A leucine flanked by a histidine and a phenylalanine marks this site, in a loop that lay against both binding helices of the starting design. Two tyrosines and several glutamates completed much of the surface. The target was a DUF1493 domain-containing protein from Hymenobacter sp. CRA2, and the binder a 67-residue miniprotein. Every structure and binding effect described here was predicted by computation, not measured.

Target sequence: MLLAVETHFPSAPRISWSSFQLFVAAQTSCETTVLTTEASVEEDMGVTGMEAEDLVKDLAVRFGIDVSGFVYEDYFYPEPHLFLDYSRYRIKPLKLGDLYQAALTGRLV

Starting binder sequence: ESKVQRILRRLMRKVNKKHSREKRFGIQKAFNEFLMEAKEERGGIDIDDFTEEEVEEIFERAVRLFN

Each variant edited the working design, the best binder up to that point, and was compared with it.

The first variant combined p.Lys17Arg and p.Phe25Met. In the binder's first helix, Lys17 had touched target Thr28 and Cys30 and formed a salt bridge with Glu51; in the second, Phe25 had rested against target Tyr77 and Tyr86. The modelled interface deteriorated. Arg17 kept the bridge and hydrogen-bonded to the target backbone at Thr28 and Gly46, while Met25 reached both tyrosines. Losing an aromatic ring may have mattered, but either edit could have been responsible.

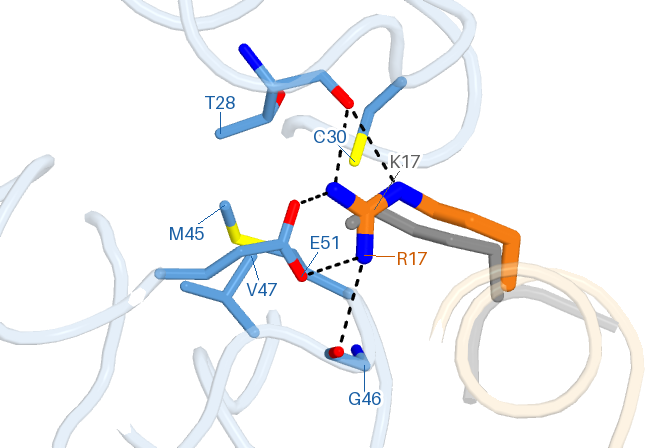
Binder edit p.Lys17Arg near target Thr28, Cys30, Gly46 and Glu51, with the old side chain gray, the new one orange and the target blue. In every panel, a dashed line is a polar contact in that particular model; the text goes by what most predictions agree on, which may be fewer bonds.

Next came p.Leu8Arg with p.Ile47His. Leu8, in the first helix, had lain against target His81 and Leu82, which the binder's loop residue Ile47 only grazed. This pair worsened the modelled interface. Arg8 touched Pro80 instead, His47 found no lasting partner, and binder Val4 and Gln5 lost contacts with the same target loop. A charged side chain probably suited that nonpolar patch poorly.

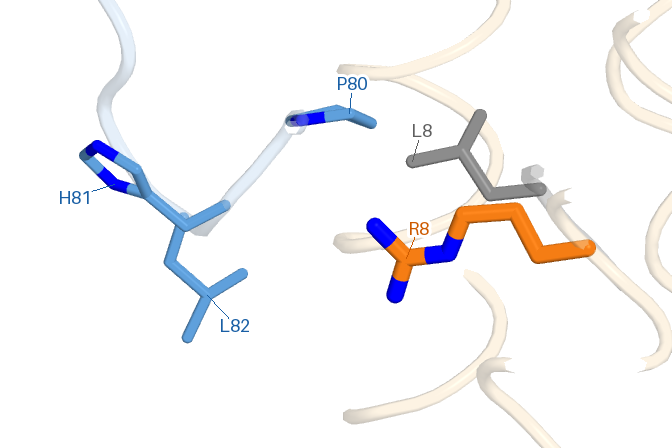
Binder edit p.Leu8Arg beside target Pro80, His81 and Leu82.

With p.Phe25Trp, a larger ring replaced the one against target Tyr77 and Tyr86. The modelled interface was essentially unchanged. Tryptophan met the same two tyrosines, so its extra surface apparently added little.

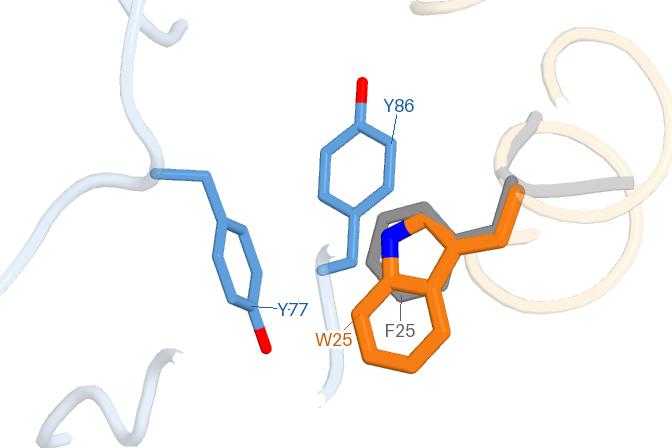
Binder edit p.Phe25Trp with target Tyr77 and Tyr86.

The edit p.Phe25His put a smaller ring in place of that same tyrosine-facing phenylalanine. The modelled interface improved, and His25 entered the working design. Its partners were still Tyr77 and Tyr86, so the contacts alone did not explain the gain. A compact, polar ring may suit tyrosines, which are themselves partly polar.

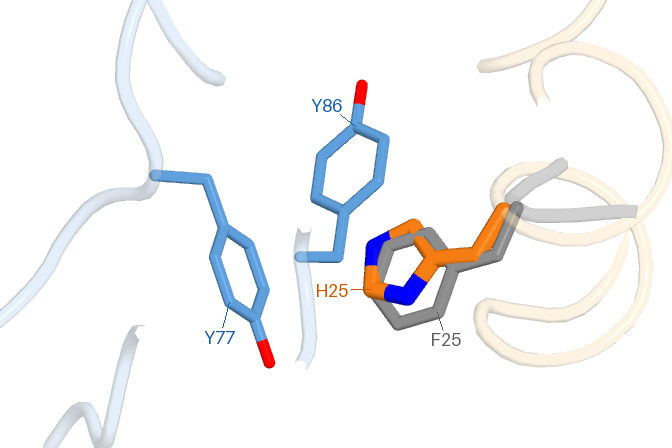
Binder edit p.Phe25His with target Tyr77 and Tyr86.

In the first helix, p.Asn16Tyr enlarged a residue that had touched only target Gly46. It made little difference to the modelled interface. Tyr16 added contact with target Thr48 and a hydrogen bond to Tyr86, but binder Gln28 lost its bonds to Tyr86 and the His81 backbone. Gains and losses plausibly cancelled.

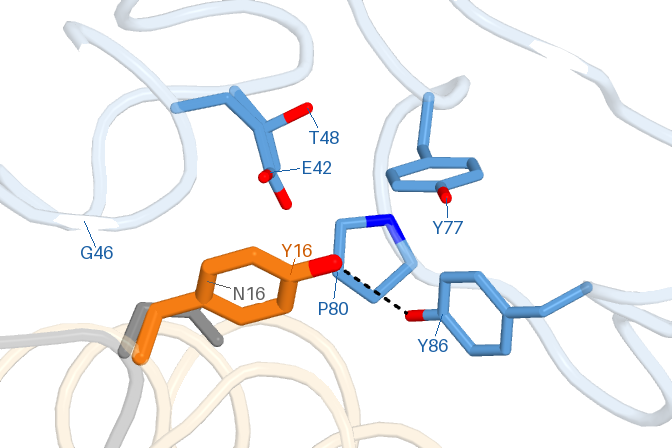
Binder edit p.Asn16Tyr near target Gly46, Thr48 and Tyr86.

One variant paired p.Arg9Ser with p.Gln28His. Arg9, in the first helix, had formed a salt bridge with target Glu79; Gln28, in the second, had bonded to target Tyr86 and the His81 backbone. Together they improved the modelled interface, and both were kept. Ser9 hydrogen-bonded to Glu79, while His28 retained both of glutamine's bonds and also pressed against target Pro80 and Leu84. A ring offering both packing and hydrogen bonds may have helped, although neither edit was tested alone.

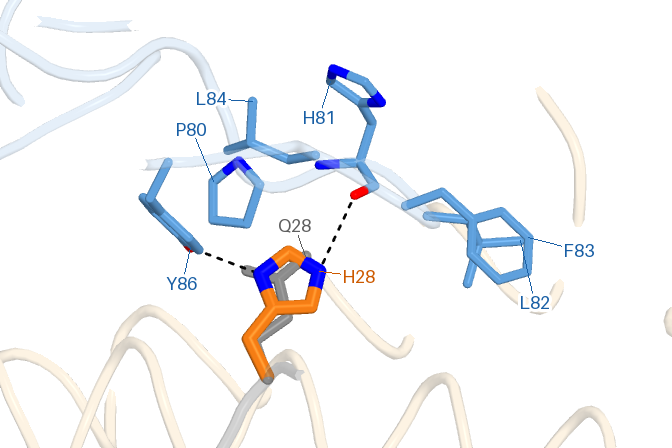
Binder edit p.Gln28His among target Pro80, His81, Leu84 and Tyr86.

Near the binder's N-terminus, p.Gln5Asp shortened a residue that had touched target His81 and bonded to the backbone of Pro80 and Leu82. An improvement in the modelled interface brought Asp5 into the working design. It kept the His81 contact and only the Leu82 bond, while binder His28 lost its Pro80 contact and Tyr86 bond. These losses did not account for the result; perhaps a short carboxylate accepted the backbone hydrogen bond more effectively.

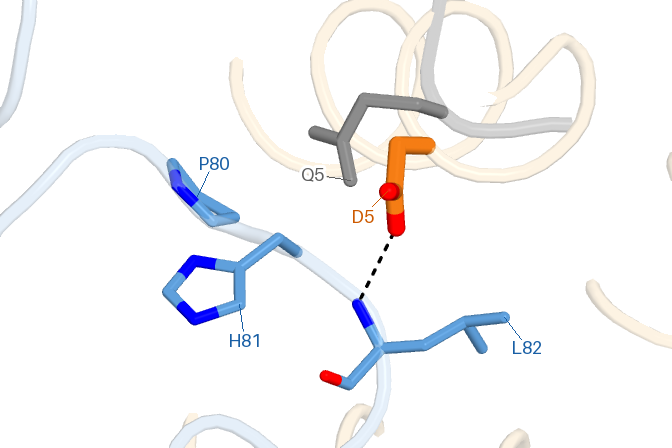
Binder edit p.Gln5Asp beside target Pro80, His81 and Leu82.

The edits p.Ser9Arg and p.His25Phe restored two starting residues, removing serine's bond to target Glu79 and histidine's packing against Tyr77 and Tyr86. The modelled interface deteriorated. Arg9 regained its salt bridge and Phe25 met both tyrosines. The result agreed with the earlier preference for His25, leaving the role of position 9 unresolved.

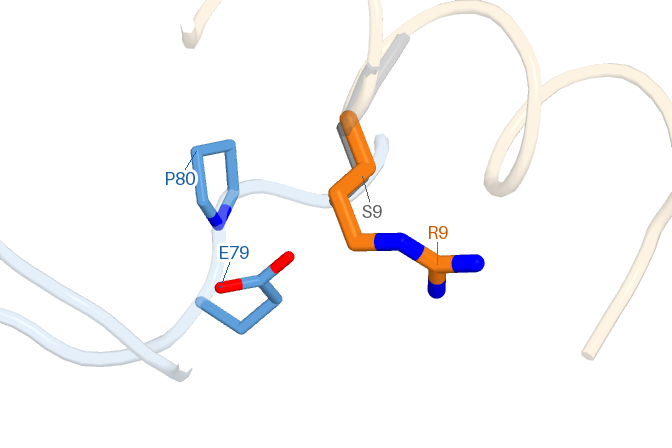
Binder edit p.Ser9Arg near target Glu79 and Pro80.

In the second helix, p.Arg24Lys accompanied p.His25Val. Arg24 had formed a salt bridge with target Glu42 and bonded to the backbone of Glu42 and Glu43, while His25 spanned the tyrosines. Here the modelled interface deteriorated sharply. Lys24 kept only the salt bridge, and Val25 reached only Tyr86. Lysine lacks arginine's broad array of hydrogen-bond donors and valine is short, so both may have contributed.

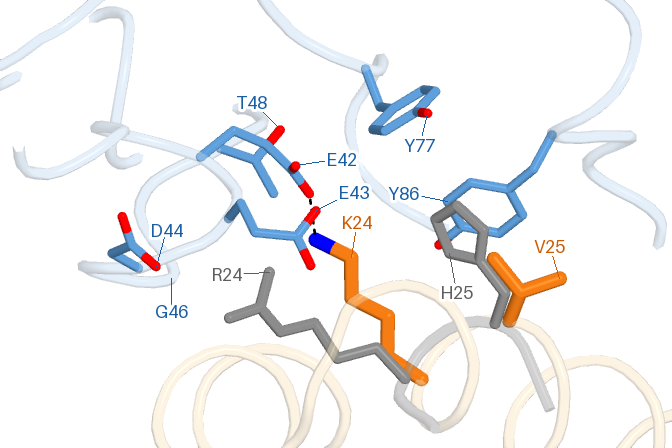
Binder edits p.Arg24Lys and p.His25Val near target Glu42, Glu43, Tyr77 and Tyr86.

Another variant joined p.Asn32Thr and p.Asn67Gln. Asn32, in the second helix, had touched target Leu82 and Phe83 and bonded to the Phe83 backbone; terminal Asn67 had no regular partner. The modelled interface held about level. Thr32 kept the packing without the bond, suggesting that the bond was dispensable, and Gln67 also lacked a steady contact.

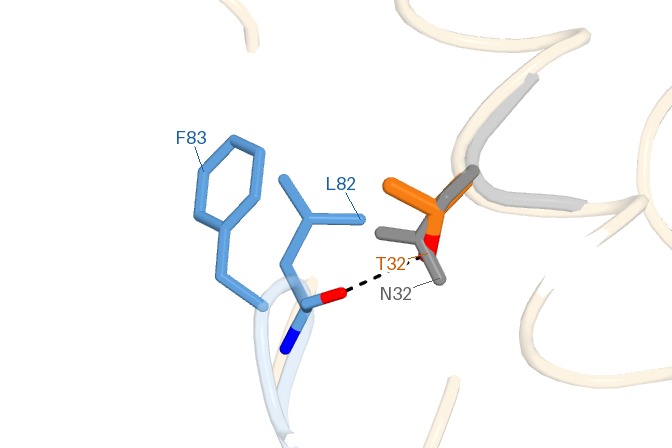
Binder edit p.Asn32Thr beside target Leu82 and Phe83.

Then p.Leu8Tyr was combined with p.Arg21Lys. Leu8 had contacted target His81 and Leu82, and Arg21, in the second helix, had bridged target Glu42 and Glu43 while leaning on Tyr77. A large deterioration of the modelled interface followed. Tyr8 touched Pro80 and His81 but not Leu82, and Lys21 held only Glu43. Arginine's ability to engage two carboxylates was probably missed, though the bulkier Tyr8 could share the blame.

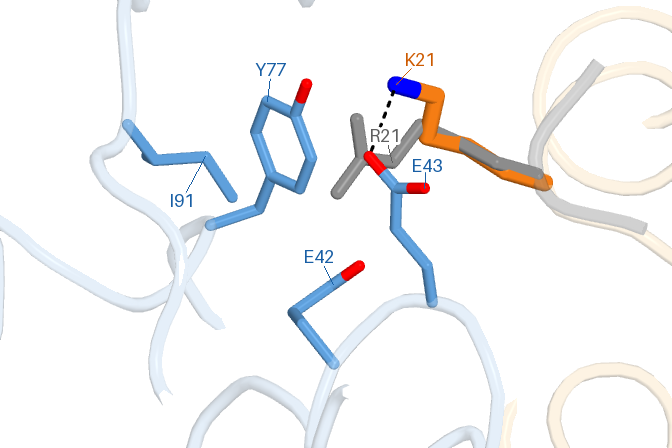
Binder edit p.Arg21Lys near target Glu42, Glu43 and Tyr77.

On its own, p.Arg24Leu replaced the arginine bound to target Glu42 and the backbone of Glu42 and Glu43. The modelled interface became much worse. Leu24 made no stable target contact. With neither charge nor side-chain donors, leucine offered this acidic patch nothing, which pointed to Arg24 as an anchor.

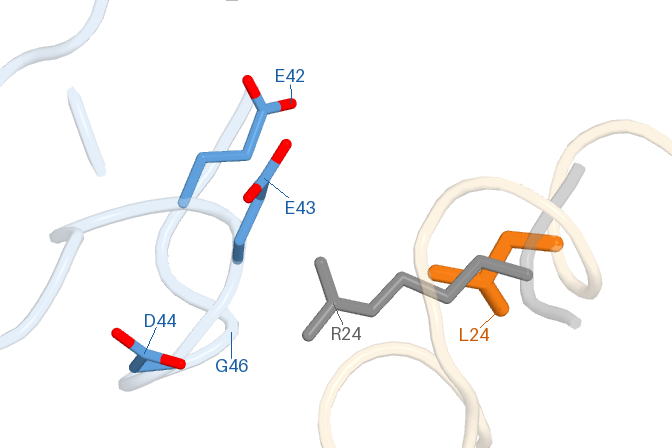
Binder edit p.Arg24Leu near target Glu42 and Glu43.

The edit p.Asn32Thr was also tried alone, on the asparagine facing target Leu82 and Phe83. The modelled interface scarcely changed. Threonine again touched both without the backbone bond, and binder Val4 and Leu8 lost contact with Leu82, apparently at little cost.

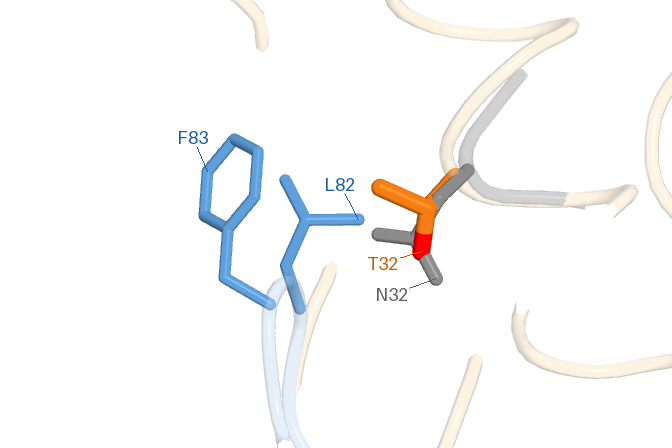
Binder edit p.Asn32Thr, made alone, with target Leu82 and Phe83.

Both binding helices changed with p.Met12Gln and p.His28Met. Met12 had rested on target Pro80, while His28 had touched target Leu84 and Tyr86 and bonded to the His81 backbone. The modelled interface deteriorated markedly. Gln12 still met Pro80, and Met28 touched Leu82 and Tyr86 without the hydrogen bond. That lost bond, a polar amide against proline, or both could explain the drop.

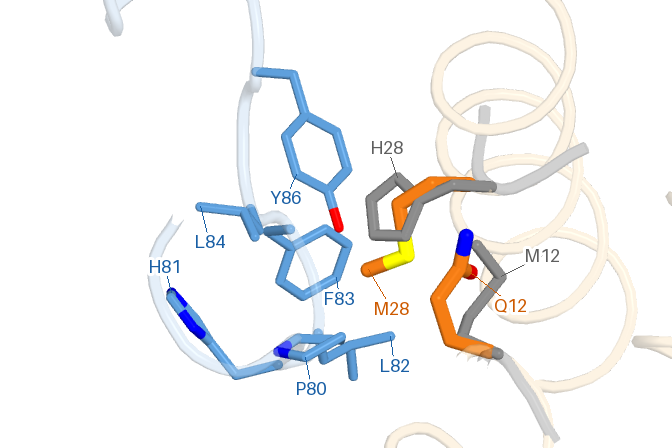
Binder edits p.His28Met and p.Met12Gln near target Pro80, His81, Leu82 and Tyr86.

In the third helix, p.Glu60Ala trimmed a residue with no persistent target contact. The modelled interface stayed much as it was. Ala60 also lay away from the target, which probably explained the indifference.

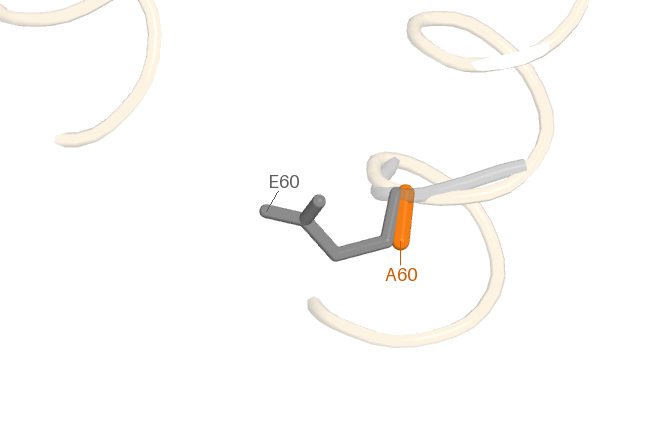
Binder edit p.Glu60Ala, with no target residue close enough to draw.

With p.Asn32Ser, a smaller polar residue replaced the asparagine that touched target Leu82 and Phe83 and bonded to the latter's backbone. No appreciable change appeared in the modelled interface. Ser32 kept the Phe83 contact and bond but lost Leu82, so this position seemed tolerant of small polar side chains.

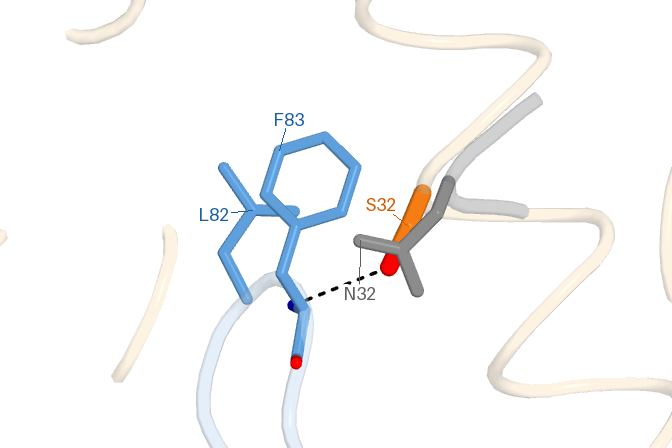
Binder edit p.Asn32Ser beside target Leu82 and Phe83.

The edits p.His19Phe and p.Asn32Met changed a binder loop residue without a steady partner and the asparagine against target Leu82 and Phe83. The modelled interface improved, and both were adopted. Phe19 made no steady contact, while Met32 packed against both hydrophobic residues. Binder His28 regained Pro80 and its Tyr86 bond, and added a bond to the Leu82 backbone. Methionine plausibly suited this greasy surface, but an indirect effect of Phe19 could not be excluded.

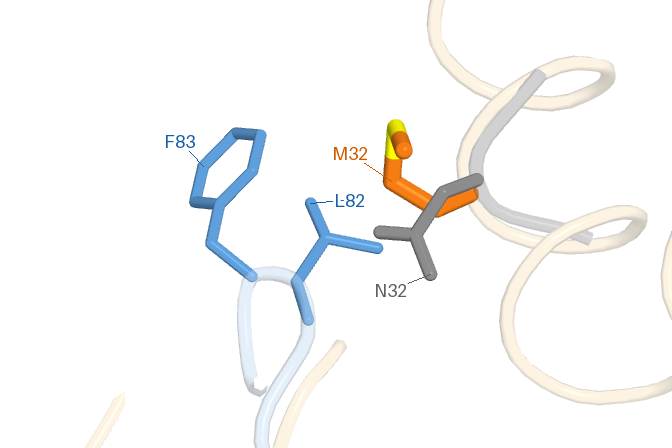
Binder edit p.Asn32Met beside target Leu82 and Phe83.

That variant was the best overall, carrying p.Gln5Asp, p.Arg9Ser, p.His19Phe, p.Phe25His, p.Gln28His and p.Asn32Met. Its interface was confidently predicted and greatly improved over the starting model.

Final binder sequence: ESKVDRILSRLMRKVNKKFSREKRHGIHKAFMEFLMEAKEERGGIDIDDFTEEEVEEIFERAVRLFN

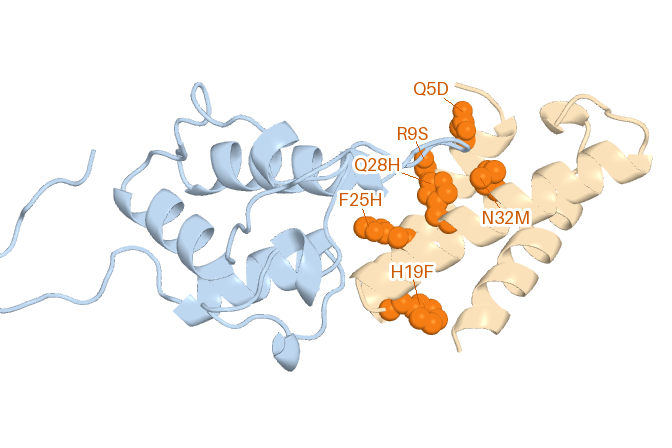
The final complex, with the target pale blue, the binder pale orange and side chains that differ from the start as orange spheres.

The predictions favored arginines at binder positions 21 and 24 against target Glu42 and Glu43, with the clearest evidence for Arg24. They favored histidine at 25 against the target tyrosines and aspartate at 5 beside the target's Leu82 backbone. On evidence from paired edits, they also favored histidine at 28, serine at 9 and methionine at 32, with nonpolar Leu8 and Met12 retained against the target loop from Pro80 to Phe83. Leucine at 24 was the clearest choice to avoid. Lysine at 21 or 24, arginine or tyrosine at 8, glutamine at 12, valine at 25 and methionine at 28 were also suspect, although each appeared only alongside another edit.